The target is a post-transcriptional regulator from Bacillales.

Target sequence: MEMNDISRQIEELCNSKAEEFALMGYEHITGKSIWECVSENYNENELPPLHQIVNDILTLKVTTYMNWMMVKVYKSTI

Starting minibinder sequence: MSEEAEKLLEEAKKELDEEIKEVKASGGKPKRKKLKIVKLIYRVFGKYLNKAEETLKDPEDKEEFYDKVSKFVLQLISELRQ

Co-folded model of the target and the binder:
């Protein structure tokens, strides 16, 4: 499996999570924003193992995401 | 990867394929079925990560198993979204 295919598939998994949140009534969330949330604490130069990334996306709760978004918005207005 | 790890990987793939087939055969709206499939993927993925941690002793076997099952899950999600 090529690296470009993995990156695209991770993007698709993030899109799937965004759709899950949309079904819960949290609209306007993008897969890109999901990735930003999940990856915030990852090492910029060294991603964790693939299974950790997949698990982190699959287990992300909407409340965790919404709290992250609120903090991000607050920081951008200061 | 050892024969033990390969057998565990095939068990994981088979369980995922079988449960997905059951959801696709069930009634319900397409969006609801996609959500059910994603949730079963999460449950089975976690189950087999735990089984590999408990049963595979060689760290290289565990790492290779984790990588391969993760790639399989990513492929399933990609296919689901086509």
């Amino acid at each position: 499996m090529e690296m470009n295919d993995i990156s695209r598939q991770i993007e698709e998994l993030c899109n799937s999570k965004a759709e899950e949140f949309a079904l819960m009534g949290y609209e306007h969330i993008t897969g890109k924003s999901i990735w930003e949330c999940v990856s915030e604490n990852y090492n910029e130069n060294e991603l964790p193992p693939l299974h950790q990334i997949v698990n982190d996306i699959l287990t992300l709760k909407v409340t965790t995401y919404m709290n992250w978004m609120m903090v991000k918005v607050y920081k951008s207005t200061i | 990867m050892s024969e033990e790890a390969e057998k565990l990987l095939e068990e994981a793939k088979k369980e995922l394929d079988e449960e997905i087939k059951e959801v696709k055969a069930s009634g319900g709206k397409p969006k609801r079925k996609k959500l059910k499939i994603v949730k079963l993927i999460y449950r089975v993925f976690g189950k087999y990560l735990n089984k590999a941690e408990e049963t595979l002793k060689d760290p290289e076997d565990k790492e290779e198993f984790y990588d391969k099952v993760s790639k399989f899950v990513l492929q399933l999600i990609s296919e689901l979204r086509q």

All structures and binding effects described here are computational predictions, not measurements.

## Mutant 1: Val38 and Leu74

The starting binder, which serves as the first parent, receives glutamate in place of Val38 and valine in place of Leu74. Val38, on helix 2, only grazes target Ser16 and Glu20, whereas Leu74, on helix 3, nestles among target Ile6, Gln9, Ile10, Leu13, Leu50 and Val54. Predicted affinity falls sharply, and no reliable bound arrangement emerges. Valine may underfill the largely nonpolar pocket, or glutamate may repel target Glu20. The parent is kept, as it is whenever a mutant fails to improve on it.

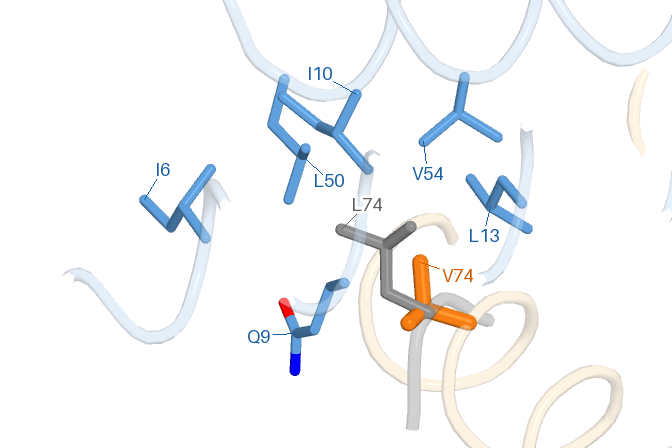
Valine (orange) in place of binder Leu74 (gray), with target Ile6, Gln9, Ile10, Leu13, Leu50 and Val54 in blue. In every panel, a dashed line is a polar contact in that particular model; the text counts only contacts that most of the models share.

## Mutant 2: Lys31 and Ile77

This mutant has arginine in place of Lys31, which rests on target Leu23, and valine in place of Ile77, which rests on target Leu13. The pair is predicted to diminish binding. Both new residues keep those partners, but binder Arg81 loses its packing against target Ser16. A small shift near the end of helix 3 may be responsible, although the two mutations cannot be separated here.

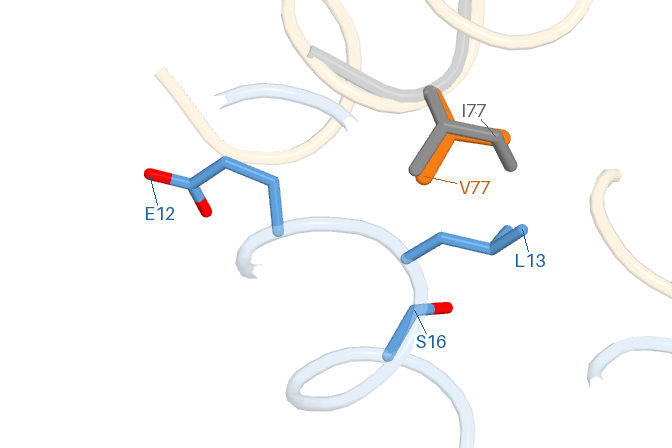
Valine in place of binder Ile77, beside target Glu12, Leu13 and Ser16.

## Mutant 3: Lys71 and Leu74

Valine in place of Lys71 accompanies threonine in place of Leu74. The lysine lies against target Met1, Ile6 and Leu50, bordering the pocket that holds the leucine. The combination is computed to be highly unfavorable, and the binder can no longer be placed with confidence. Both replacements are short and β-branched, which tends to suit helices poorly, and threonine would also bring a hydroxyl into oily surroundings.

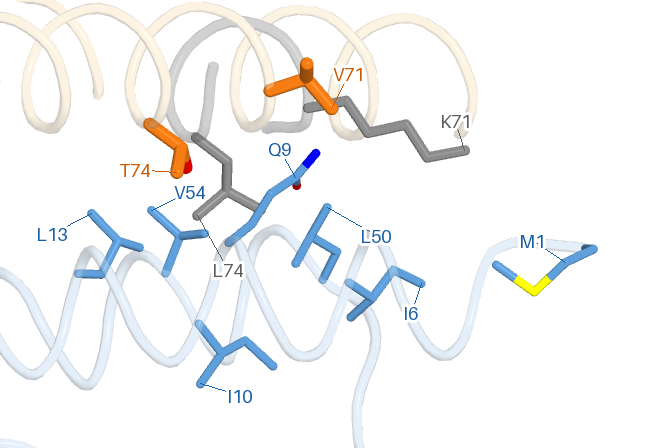
Threonine in place of binder Leu74 and valine in place of Lys71, with target residues including Met1, Ile6, Leu13 and Leu50.

## Mutant 4: Tyr42

Phenylalanine in place of Tyr42 removes only the hydroxyl from a helix 2 residue that leans on target Leu58 and Thr59. The mutation is predicted to be very harmful. The ring still meets both residues, so the contacts do not explain the loss. The hydroxyl may matter in a way that packing does not reveal.

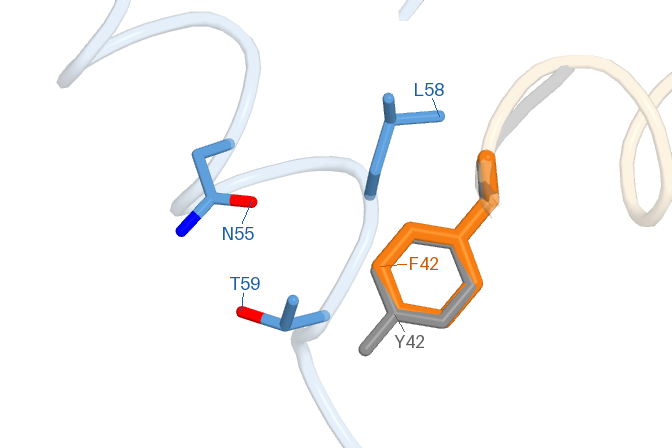
Phenylalanine in place of binder Tyr42, near target Asn55, Leu58 and Thr59.

## Mutant 5: Lys71

Histidine in place of Lys71 alters the side chain that covers target Met1, Ile6 and Leu50. Predicted affinity falls. Histidine touches the same residues, which leaves the cause uncertain. Lysine's flexible hydrocarbon stem may follow this nonpolar surface better than a rigid ring does.

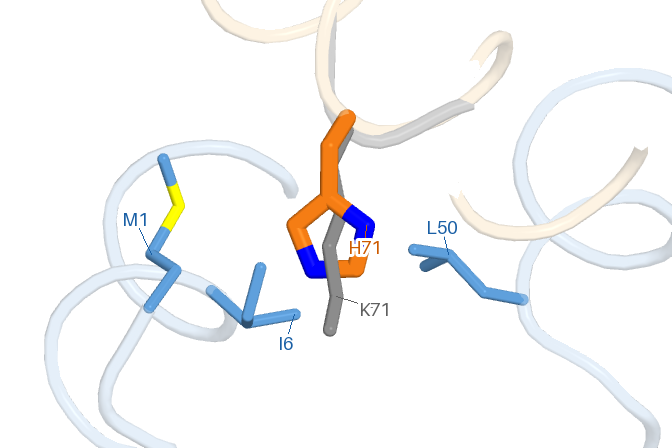
Histidine in place of binder Lys71, with target Met1, Ile6 and Leu50.

## Mutant 6: Ser78

Here the binder has arginine in place of Ser78, a helix 3 residue in only glancing contact with target Gln9 and Glu12. The mutation is computed to be unfavorable. Yet the arginine forms salt bridges with target Asp5 and Glu12 and packs against Gln9 and Glu12, while a backbone hydrogen bond appears between binder Gln75 and target Gln9. The new ion pairs may not repay the cost of ordering and desolvating a long, charged side chain.

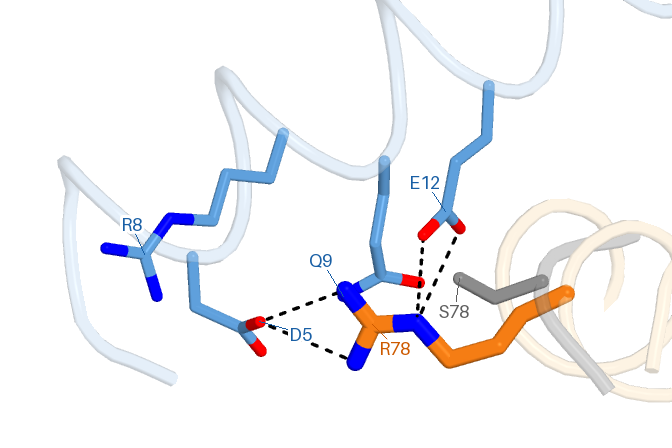
Arginine in place of binder Ser78, with target Asp5, Arg8, Gln9 and Glu12.

## Mutant 7: Leu74

Tyrosine in place of Leu74 changes only the residue seated among target Ile6, Gln9, Ile10, Leu13, Leu50 and Val54. It is predicted to diminish binding greatly, and the complex has no dependable geometry. The likely reason is that a pocket suited to leucine cannot accommodate a longer, rigid ring with a polar tip.

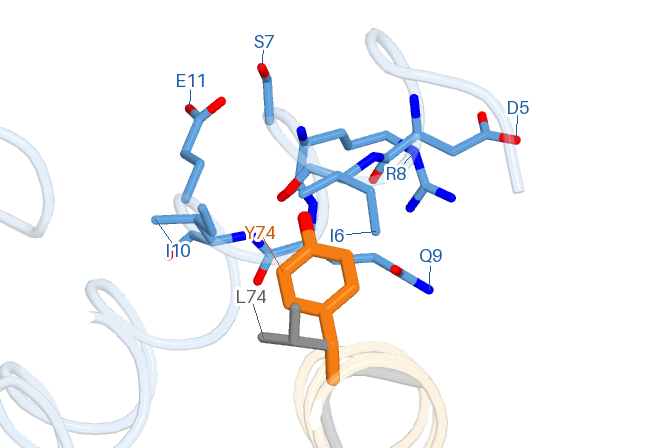
Tyrosine in place of binder Leu74, overlaid on the parent's pose, with target residues Asp5 through Glu11.

## Mutant 8: Arg81

This mutant carries tyrosine in place of Arg81, at the end of helix 3. The arginine forms salt bridges with target Glu12 and Glu19, hydrogen-bonds to the Glu12 backbone, and lies along Glu12, Asn15 and Ser16. Predicted affinity falls steeply. Tyrosine packs against target Ser16 and Glu19 and hydrogen-bonds to the latter, while binder Ile77 reaches target Glu12. These neutral contacts apparently cannot replace a positive charge between acidic residues.

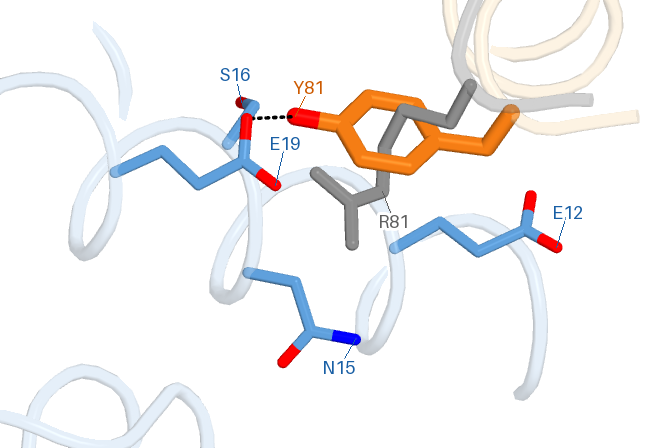
Tyrosine in place of binder Arg81, with target Glu12, Asn15, Ser16 and Glu19.

## Mutant 9: Tyr66 and Lys71

Glutamine in place of Tyr66, which touches target His51, is paired with tryptophan in place of Lys71, which touches target Met1, Ile6 and Leu50. Together they are predicted to be harmful. Glutamine stays against target His51, and binder Leu49 joins it there. Tryptophan keeps target Leu50 but trades Met1 and Ile6 for Gln9. That lost coverage is a plausible cause, though neither mutation is isolated.

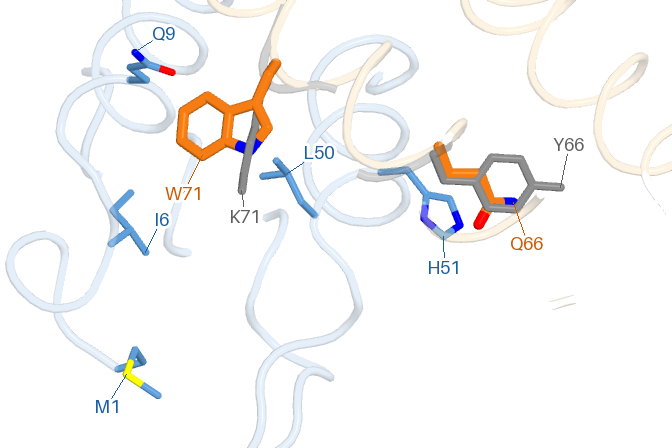
Tryptophan in place of binder Lys71 and glutamine in place of Tyr66, with target Met1, Ile6, Gln9, Leu50 and His51.

## Mutant 10: Lys71 and Leu74

Glutamine in place of Lys71 and valine in place of Leu74 alter neighbors that share target Ile6 and Leu50. The result is computed to be strongly unfavorable. Glutamine merely brushes target Leu50, valine retains only target Gln9 and Leu13, and binder Phe45 loses target His51. The shorter side chains seem unable to reach across the hydrophobic patch.

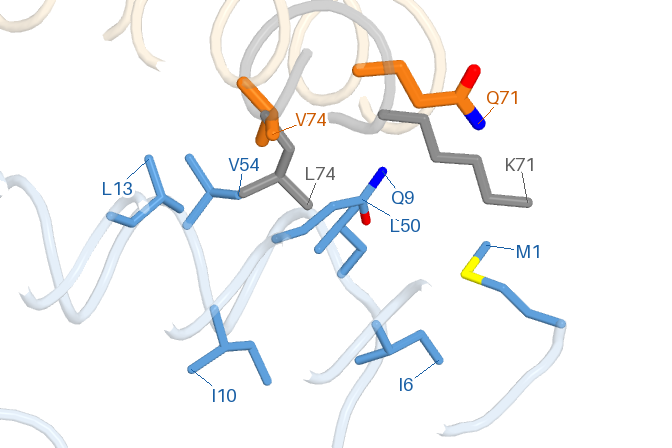
Valine in place of binder Leu74 and glutamine in place of Lys71, with target residues including Ile6, Gln9, Leu13 and Leu50.

## Mutant 11: Val38 and Tyr66

Leucine in place of Val38 comes with glutamine in place of Tyr66. The valine scarcely reaches target Ser16 and Glu20, and the tyrosine rests on target His51. The pair is predicted to boost binding, and this mutant becomes the parent. Leucine packs against target Glu20, while glutamine keeps His51. Elsewhere, binder Ile41 meets target Leu58, binder Leu49 meets target His51, and binder Arg81 exchanges packing on target Ser16 for a hydrogen bond. More reach at one position and less bulk at the other may let helix 2 settle more snugly, but the credit belongs to the pair.

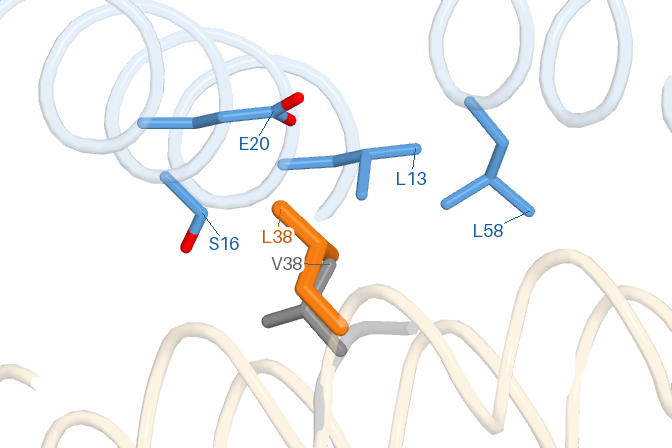
Leucine in place of binder Val38, with target Leu13, Ser16, Glu20 and Leu58.

## Mutant 12: Arg81

Glutamate in place of Arg81 reverses a charge. In the new parent, the arginine pairs with target Glu19, hydrogen-bonds to Ser16 and lies against Glu12 and Asn15. Predicted affinity falls markedly. The hydrogen bond to target Ser16 survives, but the new carboxylate sits close to that of Glu19, so repulsion probably replaces attraction. Binder Leu38 gains target Ser16, while binder Ile41 loses target Leu58.

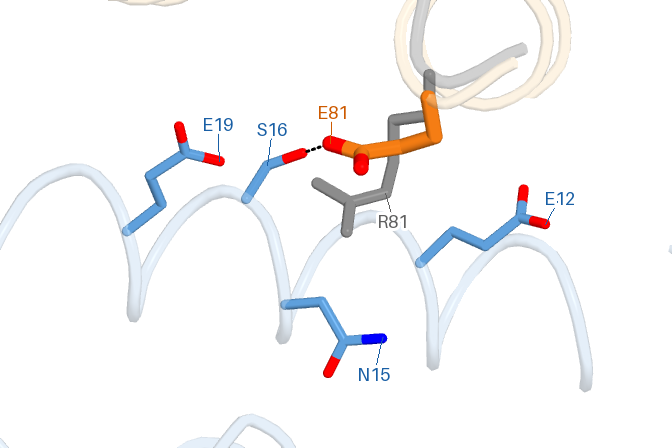
Glutamate in place of binder Arg81, near target Glu12, Asn15, Ser16 and Glu19.

## Mutant 13: Ile41 and Arg81

The binder receives methionine in place of Ile41, which touches target Leu58, and glutamine in place of Arg81, the partner of target Glu19. The combination is predicted to diminish binding. Methionine makes only faint contact with target Leu58. Glutamine packs against target Glu12 and hydrogen-bonds to its backbone and to Ser16, which binder Leu38 now also touches. The missing salt bridge, the looser packing at Leu58, or both could account for the decline.

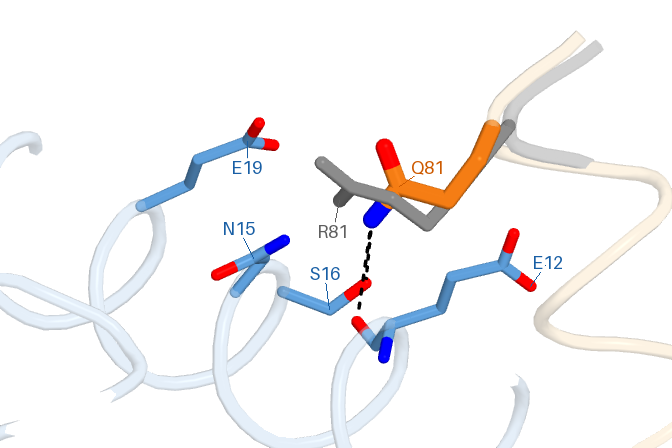
Glutamine in place of binder Arg81, with target Glu12, Asn15, Ser16 and Glu19.

## Mutant 14: Phe45

Leucine in place of Phe45 replaces a helix 2 ring that spans target His51, Val54, Asn55 and Leu58. The mutation is computed to be very unfavorable. Leucine just skims target Val54, and binder Leu38, Ile41 and Leu49 lose target Glu20, Leu58 and His51, respectively. Binder Leu38 gains target Ser16 and binder Gln66 hydrogen-bonds to target His51, without making up the difference. The broad ring probably helps seat much of helix 2.

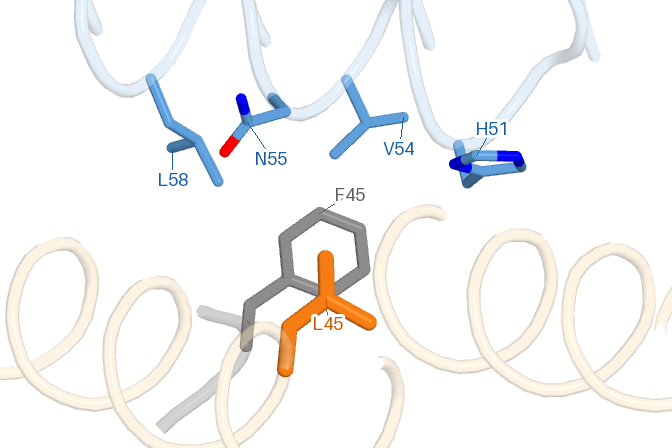
Leucine in place of binder Phe45, with target His51, Val54, Asn55 and Leu58.

## Mutant 15: Arg32 and Arg81

Tyrosine in place of Arg32, which has no persistent target contact, accompanies methionine in place of Arg81, which engages target Glu12, Asn15, Ser16 and Glu19. The pair is predicted to be severely harmful. Tyrosine likewise finds no lasting partner, and methionine lies along target Asn15, Ser16 and Glu19 with no salt bridge. Binder Leu38 and Ile41 lose target Glu20 and Leu58. Length without charge seems insufficient at position 81, although the other mutation may contribute.

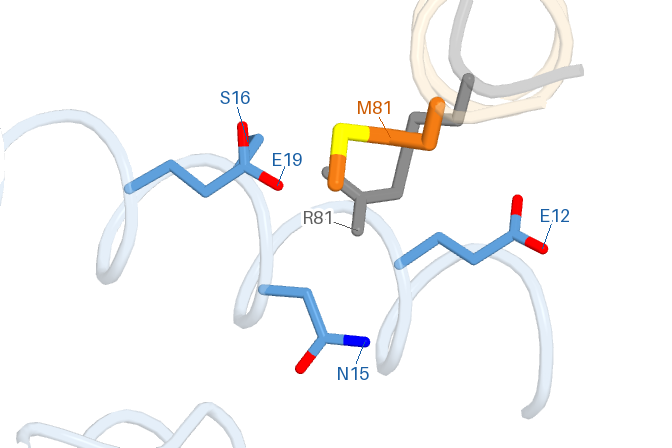
Methionine in place of binder Arg81, beside target Glu12, Asn15, Ser16 and Glu19.

## Mutant 16: Tyr42

This mutant has threonine in place of Tyr42, which in the current parent hydrogen-bonds to target Lys17 and Glu20 and packs against Leu58. Predicted affinity rises, and the mutation is carried forward. Threonine gives up those hydrogen bonds and sits against target Leu58 and Thr59, while binder Leu38 adds target Ser16. A compact side chain may allow a closer fit, whereas a bulky ring may be worthwhile only with a hydroxyl able to reach polar partners. That would fit the result with phenylalanine, but remains tentative because the starting tyrosine shows no such bonds.

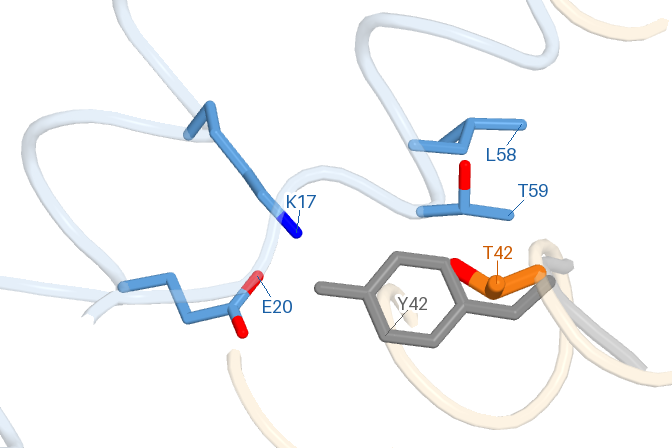
Threonine in place of binder Tyr42, with target Lys17, Glu20, Leu58 and Thr59.

## Mutant 17: Ile77

Valine in place of Ile77, now on its own, shortens the side chain resting on target Leu13. The mutation is predicted to be harmless but brings no clear gain, so the parent keeps isoleucine. Valine still reaches target Leu13, which presumably suffices. This hints that arginine in place of Lys31 contributes to the loss in mutant 2, although the parents differ.

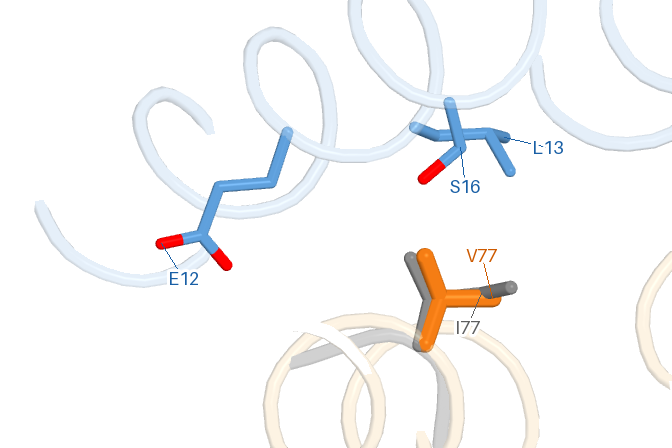
Valine in place of binder Ile77, with target Glu12, Leu13 and Ser16.

## The resulting design

The best design overall is mutant 16, with leucine in place of Val38, threonine in place of Tyr42 and glutamine in place of Tyr66. Its predicted binding is far better than that of the starting binder, and its interface is modelled with confidence.

Final sequence: MSEEAEKLLEEAKKELDEEIKEVKASGGKPKRKKLKILKLITRVFGKYLNKAEETLKDPEDKEEFQDKVSKFVLQLISELRQ

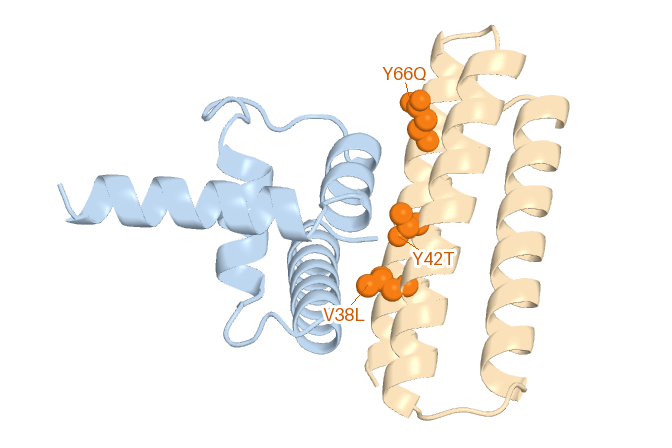
The final complex, with the target in pale blue, the binder in pale orange and the side chains that differ from the start as orange spheres.

## What the target wants

The predictions favor a binder built on hydrophobic anchors and a well-placed positive charge. Leucine at binder position 74 fills the pocket around target Ile10, Leu13, Leu50 and Val54. Phenylalanine at 45 covers target His51, Val54, Asn55 and Leu58, and arginine at 81 pairs with target Glu19. Around these, the predictions favor lysine at 71, a compact threonine at 42, and leucine at 38 together with glutamine at 66. Position 77 accepts either isoleucine or valine.

They argue against shortening or enlarging binder Leu74, trading Phe45 for leucine, removing or reversing the charge at 81, and placing rings at 71 or phenylalanine at 42. Extra polar contacts are no guarantee of a gain: arginine at 78 adds salt bridges yet lowers predicted affinity, while threonine at 42 surrenders hydrogen bonds and raises it.